# A nanobody against glutamate--cysteine ligase

A methionine at the end of a helix sat at the heart of this site on glutamate--cysteine ligase from Eubacteriales, and a nanobody was edited around it. Nobody measured binding: every structure and outcome here was a computed prediction.

The target sequence: MIEYENYGKLESLAELENAIEMGLDIEFLLYDTRYNISWRDNKPFICECPEGVAKFFDTSELLLQRYEVGDNPLKSLWGDMKILSM

The starting nanobody, numbered sequentially along its chain: QVQLQESGGGLVQAGSSLRLACAATGSTFRIKIMGWYRQAPGKQRGMVAIISSRGRTKYADSVKGRFTISRDNAKNTVYLQMNSLKPEDTATYYCHAMEFRVRGGELIKVDYWGQGTQVTVSS

Predicted complex (target, then binder):
């Protein structure tokens, strides 16, 4: 499938954290679900695309620590993320 | 291709202010981050201040509270207001722009640099 071949991979957790902190719009696949990380009202959020409800966090660090996919915090899953755009 | 043109450098006395400008032209719609780096003789080039297209900023510790980066989205221009200049701020200041591209399993950073503008702060 062409969409799965059209992705990039992060080199580190720090790269992900910096991208979120700078306010980039990050779209990615993780375990066949599409997510969007962005900012609204000066808070970072994550949602499942396209119809998921945004979950907001006070900081990018808290988003990475507290948002879970399955039983795992997103922080621990950065290496499995397939970046579709940022 | 993106071209970056810096302006506003010069020779000033310590305690003075300067305002640098960097105008981006060309295929600028994908630029996500712009900013300023500086390099003094014998030192590595280092980040001074960066700003995203959403307006979020980051500063080097040595310039926090003295320098302010801002962006004019209509002109694709970023500014660096440099207040309370010190001799240690003497350097060539380079404008930087960056975009991301995704290709075949790679997240590619595409960097653009200006030619630099000299800032010299005398005591």
């Amino acid at each position: 499938m062409i969409e799965y071949e059209n992705y990039g991979k992060l080199e580190s957790l720090a790269e992900l954290e910096n991208a979120i902190e700078m306010g980039l719009d990050i779209e990615f696949l993780l375990y066949d679900t599409r997510y969007n990380i962005s900012w609204r009202d000066n808070k970072p959020f994550i949602c499942e695309c396209p119809e998921g409800v945004a979950k907001f966090f006070d900081t990018s660090e808290l988003l990475l620590q507290r948002y879970e996919v399955g039983d795992n915090p997103l922080k621990s899953l950065w290496g499995d993320m397939k970046i579709l755009s940022m | 291709q993106v071209q970056l043109q810096e302006s506003g450098g010069g020779l000033v006395q310590a305690g003075s202010s300067l305002r640098l400008a960097c105008a981006a032209t060309g295929s600028t719609f994908r630029i996500k981050i712009m900013g300023w780096y500086r390099q003094a003789p014998g030192k590595q080039r280092g980040m001074v201040a960066i700003i995203s297209s959403r307006g979020r900023t980051k500063y080097a510790d040595s310039v926090k509270g003295r320098f302010t980066i801002s962006r004019d989205n209509a002109k694709n221009t970023v500014y660096l207001q440099m207040n309370s200049l010190k001799p240690e701020d003497t350097a060539t200041y380079y404008c930087h722009a960056m975009e991301f591209r995704v290709r075949g399993g790679e997240l590619i950073k595409v960097d653009y640099w200006g030619q630099g503008t000299q800032v010299t702060v005398s005591s």

At the outset, the binder's I33 in CDR1 and I50, S52 and R56 in CDR2 surrounded that methionine, target M22. CDR3 bridged the target's N-terminal loop, around Y7, and its C-terminal residues, I83 to M86. This design was the current lead as the trials began.

## Around the helix end

Trial 1 made S52->F and K58->V in CDR2, and the design ranked far worse. Binder S52 had rested against target M22 and hydrogen-bonded to its backbone, while K58 had only grazed target N18 and M22. The variant could not be placed reliably. A phenyl ring offers no such hydrogen bond and may have been too bulky.

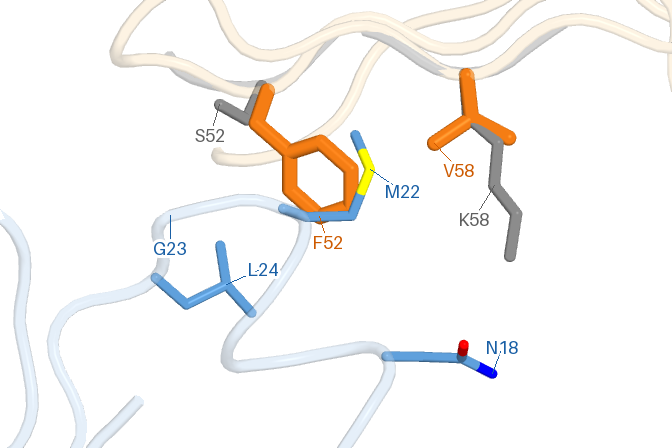
S52->F and K58->V on the earlier pose, with old side chains gray, new ones orange and target N18, M22, G23 and L24 blue. These views use one predicted model apiece and draw its polar contacts as dashes; the description keeps to bonds found in a majority of the models.

Trial 2 combined I50->V in CDR2 with M98->L and K109->R in CDR3, and predicted affinity increased. V50 still touched target M22, position 98 still had no steady partner, and R109 merely brushed target E15, where lysine had formed a salt bridge. Binder K32 and I33 gained contact with target L24, so CDR1 may have settled more snugly. All three edits were carried forward.

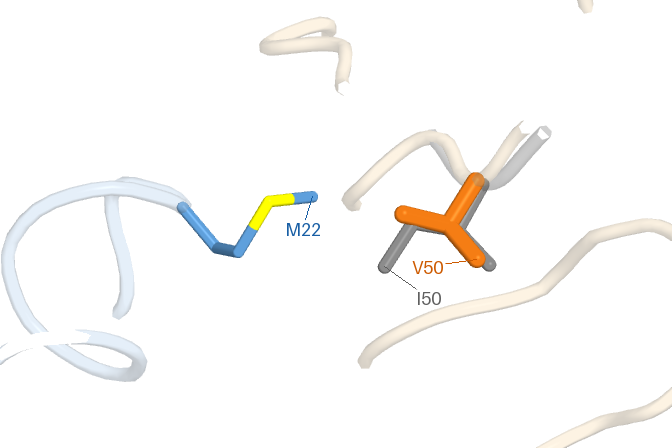
I50->V beside target M22.

Trial 3 introduced K32->N, R54->Y and F100->Y, one in each CDR, and underperformed the current lead in silico. R54 had made a salt bridge to target D25 and hydrogen bonds to target G23 and S38, whereas tyrosine only leaned on D25. N32 and Y100 stayed against target L24 and M86, but binder V50 and S52 lost target M22. Removing the charge opposite D25 plausibly contributed.

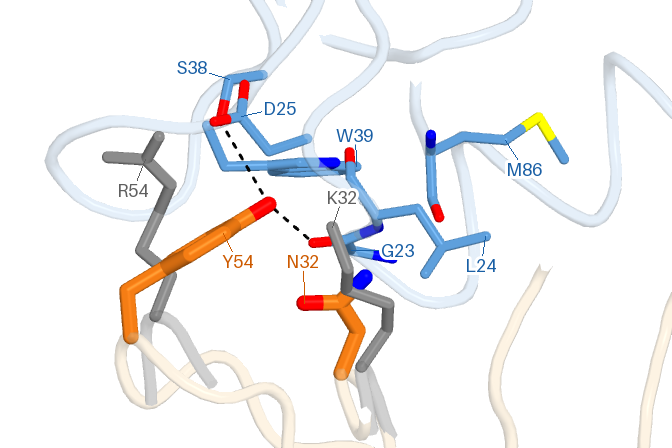
R54->Y and K32->N near target L24, D25, S38 and M86, with the old binder laid onto the new pose.

## CDR2 and the CDR3 loop

In trial 4, S52->N, V102->T, G105->R and L107->V sent computed binding sharply down. No dependable complex emerged. In the current lead, V102 lay against target N6 and Y7, G105 paired with the backbone of Y7, and L107 covered target G8, I83 and M86. A more polar or shorter side chain could have weakened that packing, though losing S52 was another candidate.

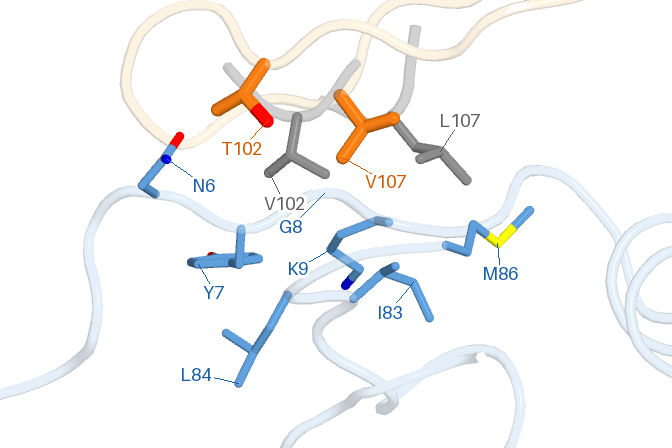
L107->V and V102->T on the earlier pose, near target N6, Y7, G8, I83 and M86.

Trial 5 brought V50->I, V102->I, R103->I and R109->E, a set computed to be strongly unfavorable. I50 kept target M22, I102 added target L84, and I103 gave up only glancing contacts. E109, however, put a negative charge beside target E15, making repulsion a likely cause. Binder K58 also lost its hydrogen bond to target N18.

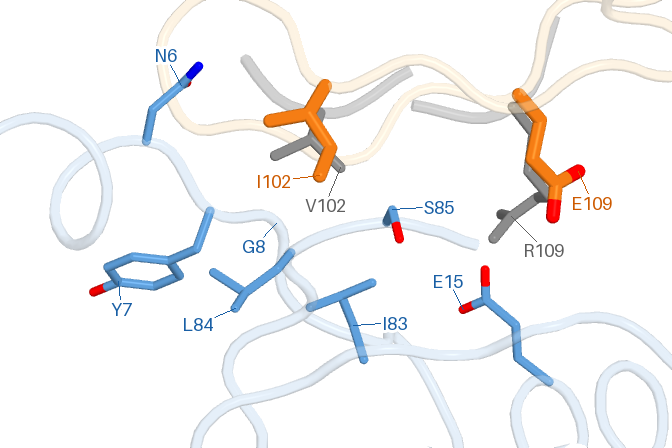
V102->I and R109->E with target N6, Y7, E15 and L84.

Trial 6 paired S52->I with R56->N, and predicted affinity decreased steeply. R56 had lain across target M22 and W39, hydrogen-bonded to target N42, and held target E21 by both backbone and charge. Asparagine lacks that reach and charge, and isoleucine lacks serine's hydroxyl. Either loss could explain why the variant found no trustworthy placement.

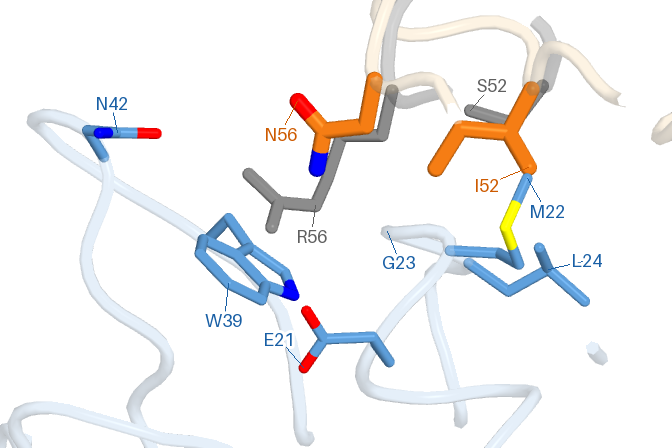
R56->N and S52->I on the earlier pose, near target E21, M22, W39 and N42.

With I33->L, F100->R, V102->L and L107->R, trial 7 ranked far worse. Its position on the target was uncertain, leaving only the old contacts as a guide. I33 had touched target M22 and L24, V102 target N6 and Y7, and both F100 and L107 target M86. Two arginines probably suited this largely nonpolar surface poorly.

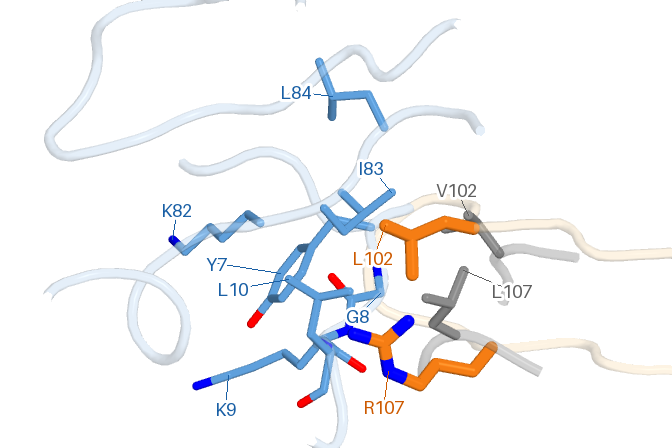
L107->R and V102->L on the earlier pose, near target Y7, G8, I83 and L84.

Trial 8 made F100->N and L107->R, and it underperformed badly in silico. R107 reached target E15 with a salt bridge and the backbone of target K9 with a hydrogen bond, but left target I83 and M86. N100 kept M86 and lost target L24. The new polar contacts apparently did not repay the lost hydrophobic packing.

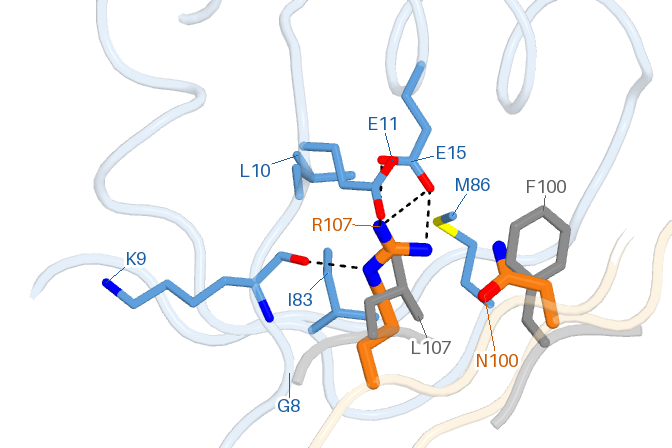
L107->R and F100->N with target K9, E15, I83 and M86.

## The charged rim and the target's termini

Trial 9 tried R56->Y and R109->Q, and computed binding went down a long way. Tyrosine covered target M22, G23 and W39 but lacked arginine's polar links to target E21 and N42. Q109 lost a faint contact with target E15, and binder S52 lost its hydrogen bond to M22. Packing alone seemed insufficient at position 56.

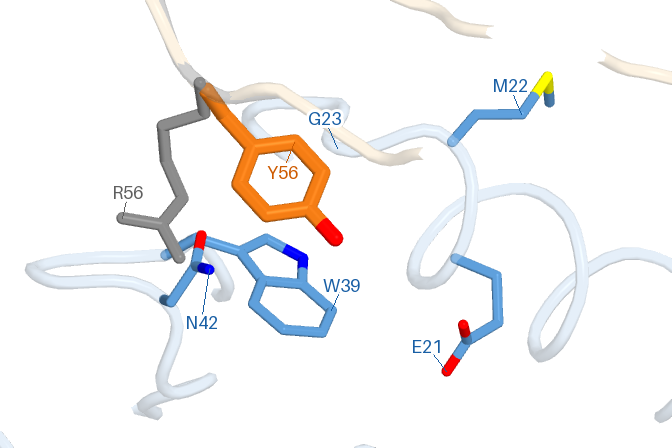
R56->Y among target E21, M22, W39 and N42, with the old binder laid onto the new pose.

Trial 10 made R54->K and F100->M, and it outperformed the current lead in silico. Lysine kept target G23 and the salt bridge to target D25, while releasing target S38 and W39. Methionine kept target M86 but not L24. Elsewhere, binder K58 gained target E21 and M22, V102 took over target I83 from L107, and G105 lost its backbone bond to target Y7. Slimmer side chains may have let their neighbors settle, though these mixed changes gave no clear explanation. Both edits were kept.

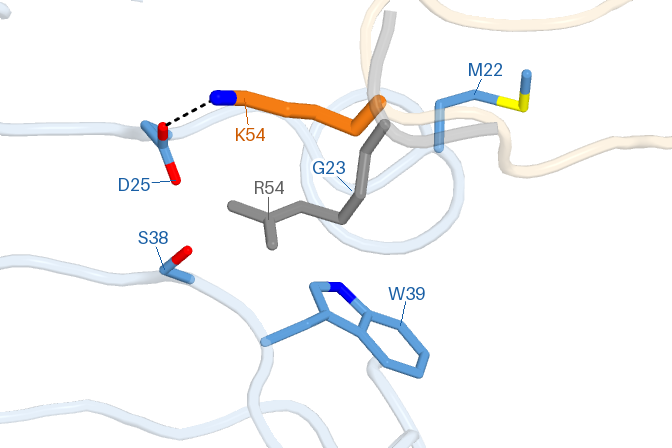
R54->K beside target G23, D25, S38 and W39.

Trial 11 combined V50->F, V102->G, L107->A and R109->K, with a large decrease in predicted affinity. F50 still met target M22, but glycine gave up valine's contacts with target N6, Y7, I83 and L84. The binder shifted, and A107 formed new backbone hydrogen bonds while losing target M86. K109 held only target E15, whereas R109 had by now also engaged target K9 and E11. Stripping nonpolar side chains from CDR3 probably cost more than the new bonds returned.

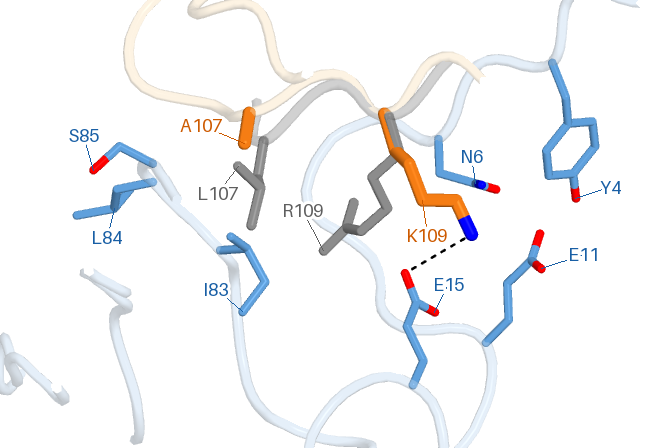
L107->A and R109->K near target E11, E15, I83 and L84, with the old binder laid onto the new pose.

Trial 12, with R56->K and L107->M, ranked worse. Lysine preserved the contacts with target M22, W39 and N42, but lost target G23 and the hydrogen bond to the backbone of target E21. M107 traded target G8 for I83 while keeping M86. Arginine's branched head may have mattered beyond its charge, although the two edits were not separated.

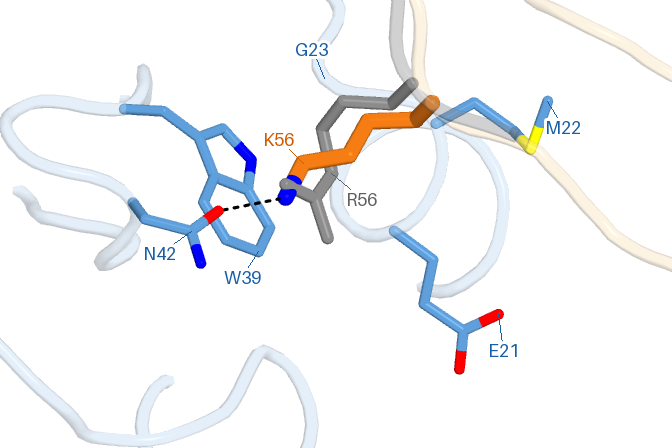
R56->K with target E21, M22, W39 and N42.

In trial 13, K54->R, V102->I and R103->I were computed to be unfavorable. R54 kept the salt bridge to target D25 but lost target G23, and both isoleucines touched the same residues as their predecessors. Binder E106 lost its backbone pairing with target Y7, perhaps because the edits nudged the CDR3 loop.

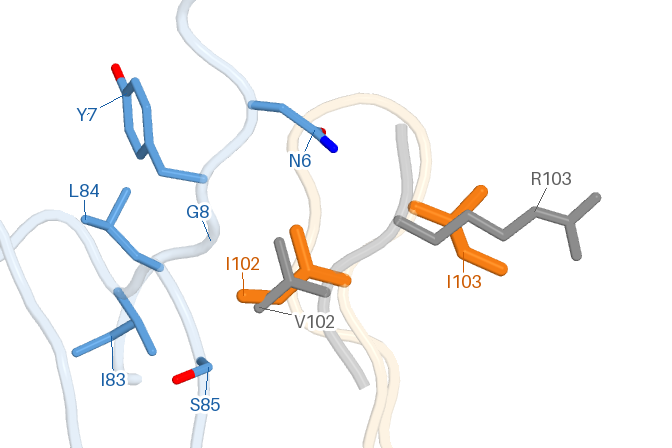
V102->I and R103->I near target N6, Y7, I83 and L84.

## CDR1 and its neighboring loops

Trial 14 introduced I33->F, S53->N, I108->L and V110->I, and computed binding went up. Where I33 had touched only target M22, phenylalanine spanned M22 and L24. Position 53 still skimmed L24, and positions 108 and 110 still lacked steady partners. Binder K32 gained a hydrogen bond to the backbone of target M86. Fuller coverage of the nonpolar patch was the likeliest reason, though F33 was never tested alone. All four edits joined the current lead.

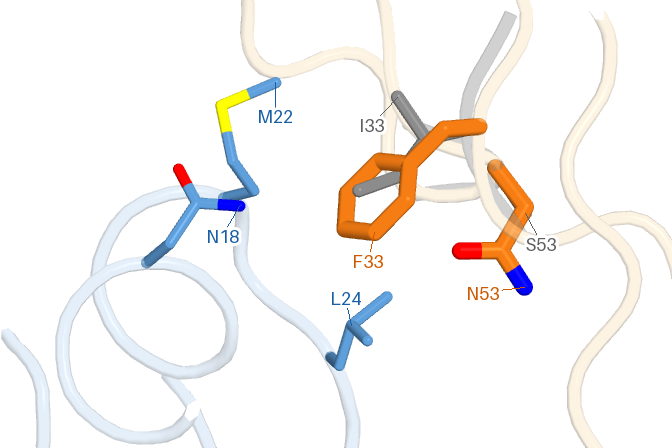
I33->F and S53->N beside target N18, M22 and L24.

Trial 15 paired F33->L with R56->Y and ranked far worse. Leucine no longer reached target L24, and tyrosine again forfeited target E21 and N42. As in trial 9, binder V50 lost target M22 and S52 lost its hydrogen bond, suggesting that a ring at position 56 disturbed the surrounding CDR2.

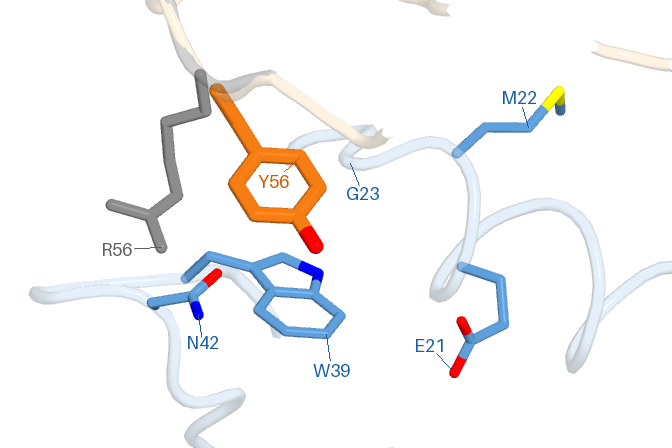
R56->Y near target E21, M22, G23 and W39, with the old binder laid onto the new pose.

After F33->Y, S52->N and L107->K in trial 16, predicted affinity decreased greatly. The prediction settled on no reliable arrangement. The edits added a hydroxyl to the ring that had covered target M22 and L24, replaced the serine bonded to M22, and put a charge where leucine had met target G8 and M86. Any of these could have been responsible.

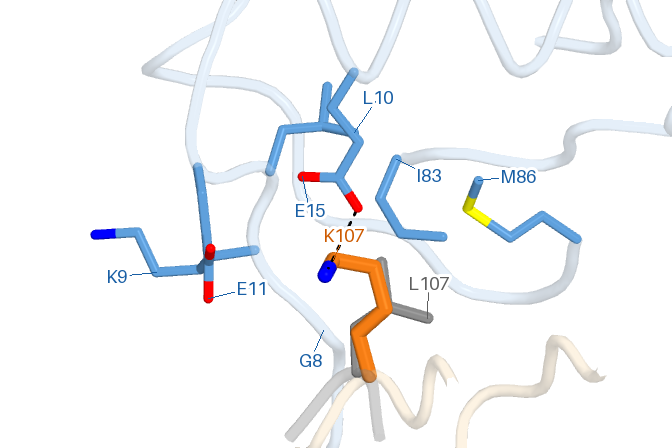
L107->K with target G8, E15, I83 and M86.

Trial 17 made F33->Y, E106->D, L107->F and R109->L, and underperformed by a wide margin in silico. Its binding mode was too uncertain to read. E106 had held target Y7 through its backbone, which aspartate could in principle also do. Leucine, however, could not replace the salt bridges from R109 to target E11 and E15, and the larger side chains at 33 and 107 may have crowded their nonpolar contacts.

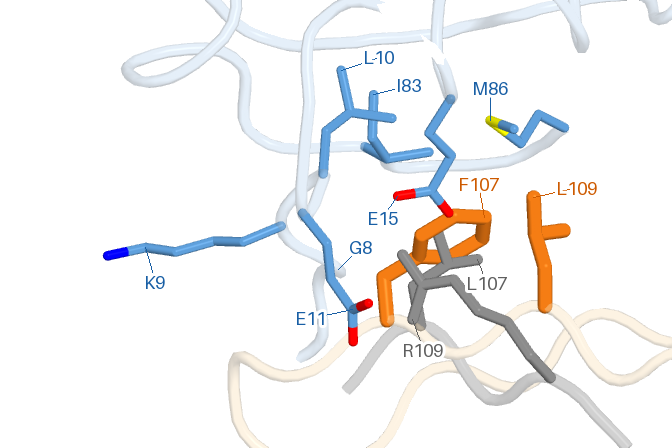
L107->F and R109->L near target G8, K9, E11, E15 and M86.

## The whole interface

The best design came from trial 14. It ranked far better than the start, and its interface was predicted with confidence. It carried I33->F, I50->V, S53->N, R54->K, M98->L, F100->M, I108->L, K109->R and V110->I.

Its sequence: QVQLQESGGGLVQAGSSLRLACAATGSTFRIKFMGWYRQAPGKQRGMVAVISNKGRTKYADSVKGRFTISRDNAKNTVYLQMNSLKPEDTATYYCHALEMRVRGGELLRIDYWGQGTQVTVSS

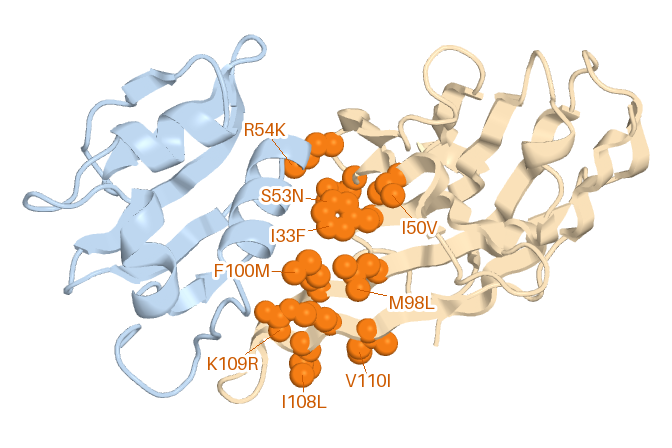
The final complex, with the target pale blue, the binder pale orange and side chains that differ from the start as orange spheres.

So what did this target want? Edits always came in groups, so each preference was an inference. Around target M22 and L24, the predictions favored nonpolar cover from binder F33 and V50, with a small, hydrogen-bonding serine at 52. Across the target's termini, they favored hydrophobic M100, V102 and L107 in the binder, with the backbone of E106 paired to target Y7.

At the rim, they favored positive side chains: arginine at 56 for target E21, W39 and N42, lysine at 54 for target D25, and arginine at 109 for target E11 and E15. They disfavored designs that enlarged S52, replaced R56, removed the positive charge at 54 or 109, or put charged or much smaller side chains at the hydrophobic CDR3 positions.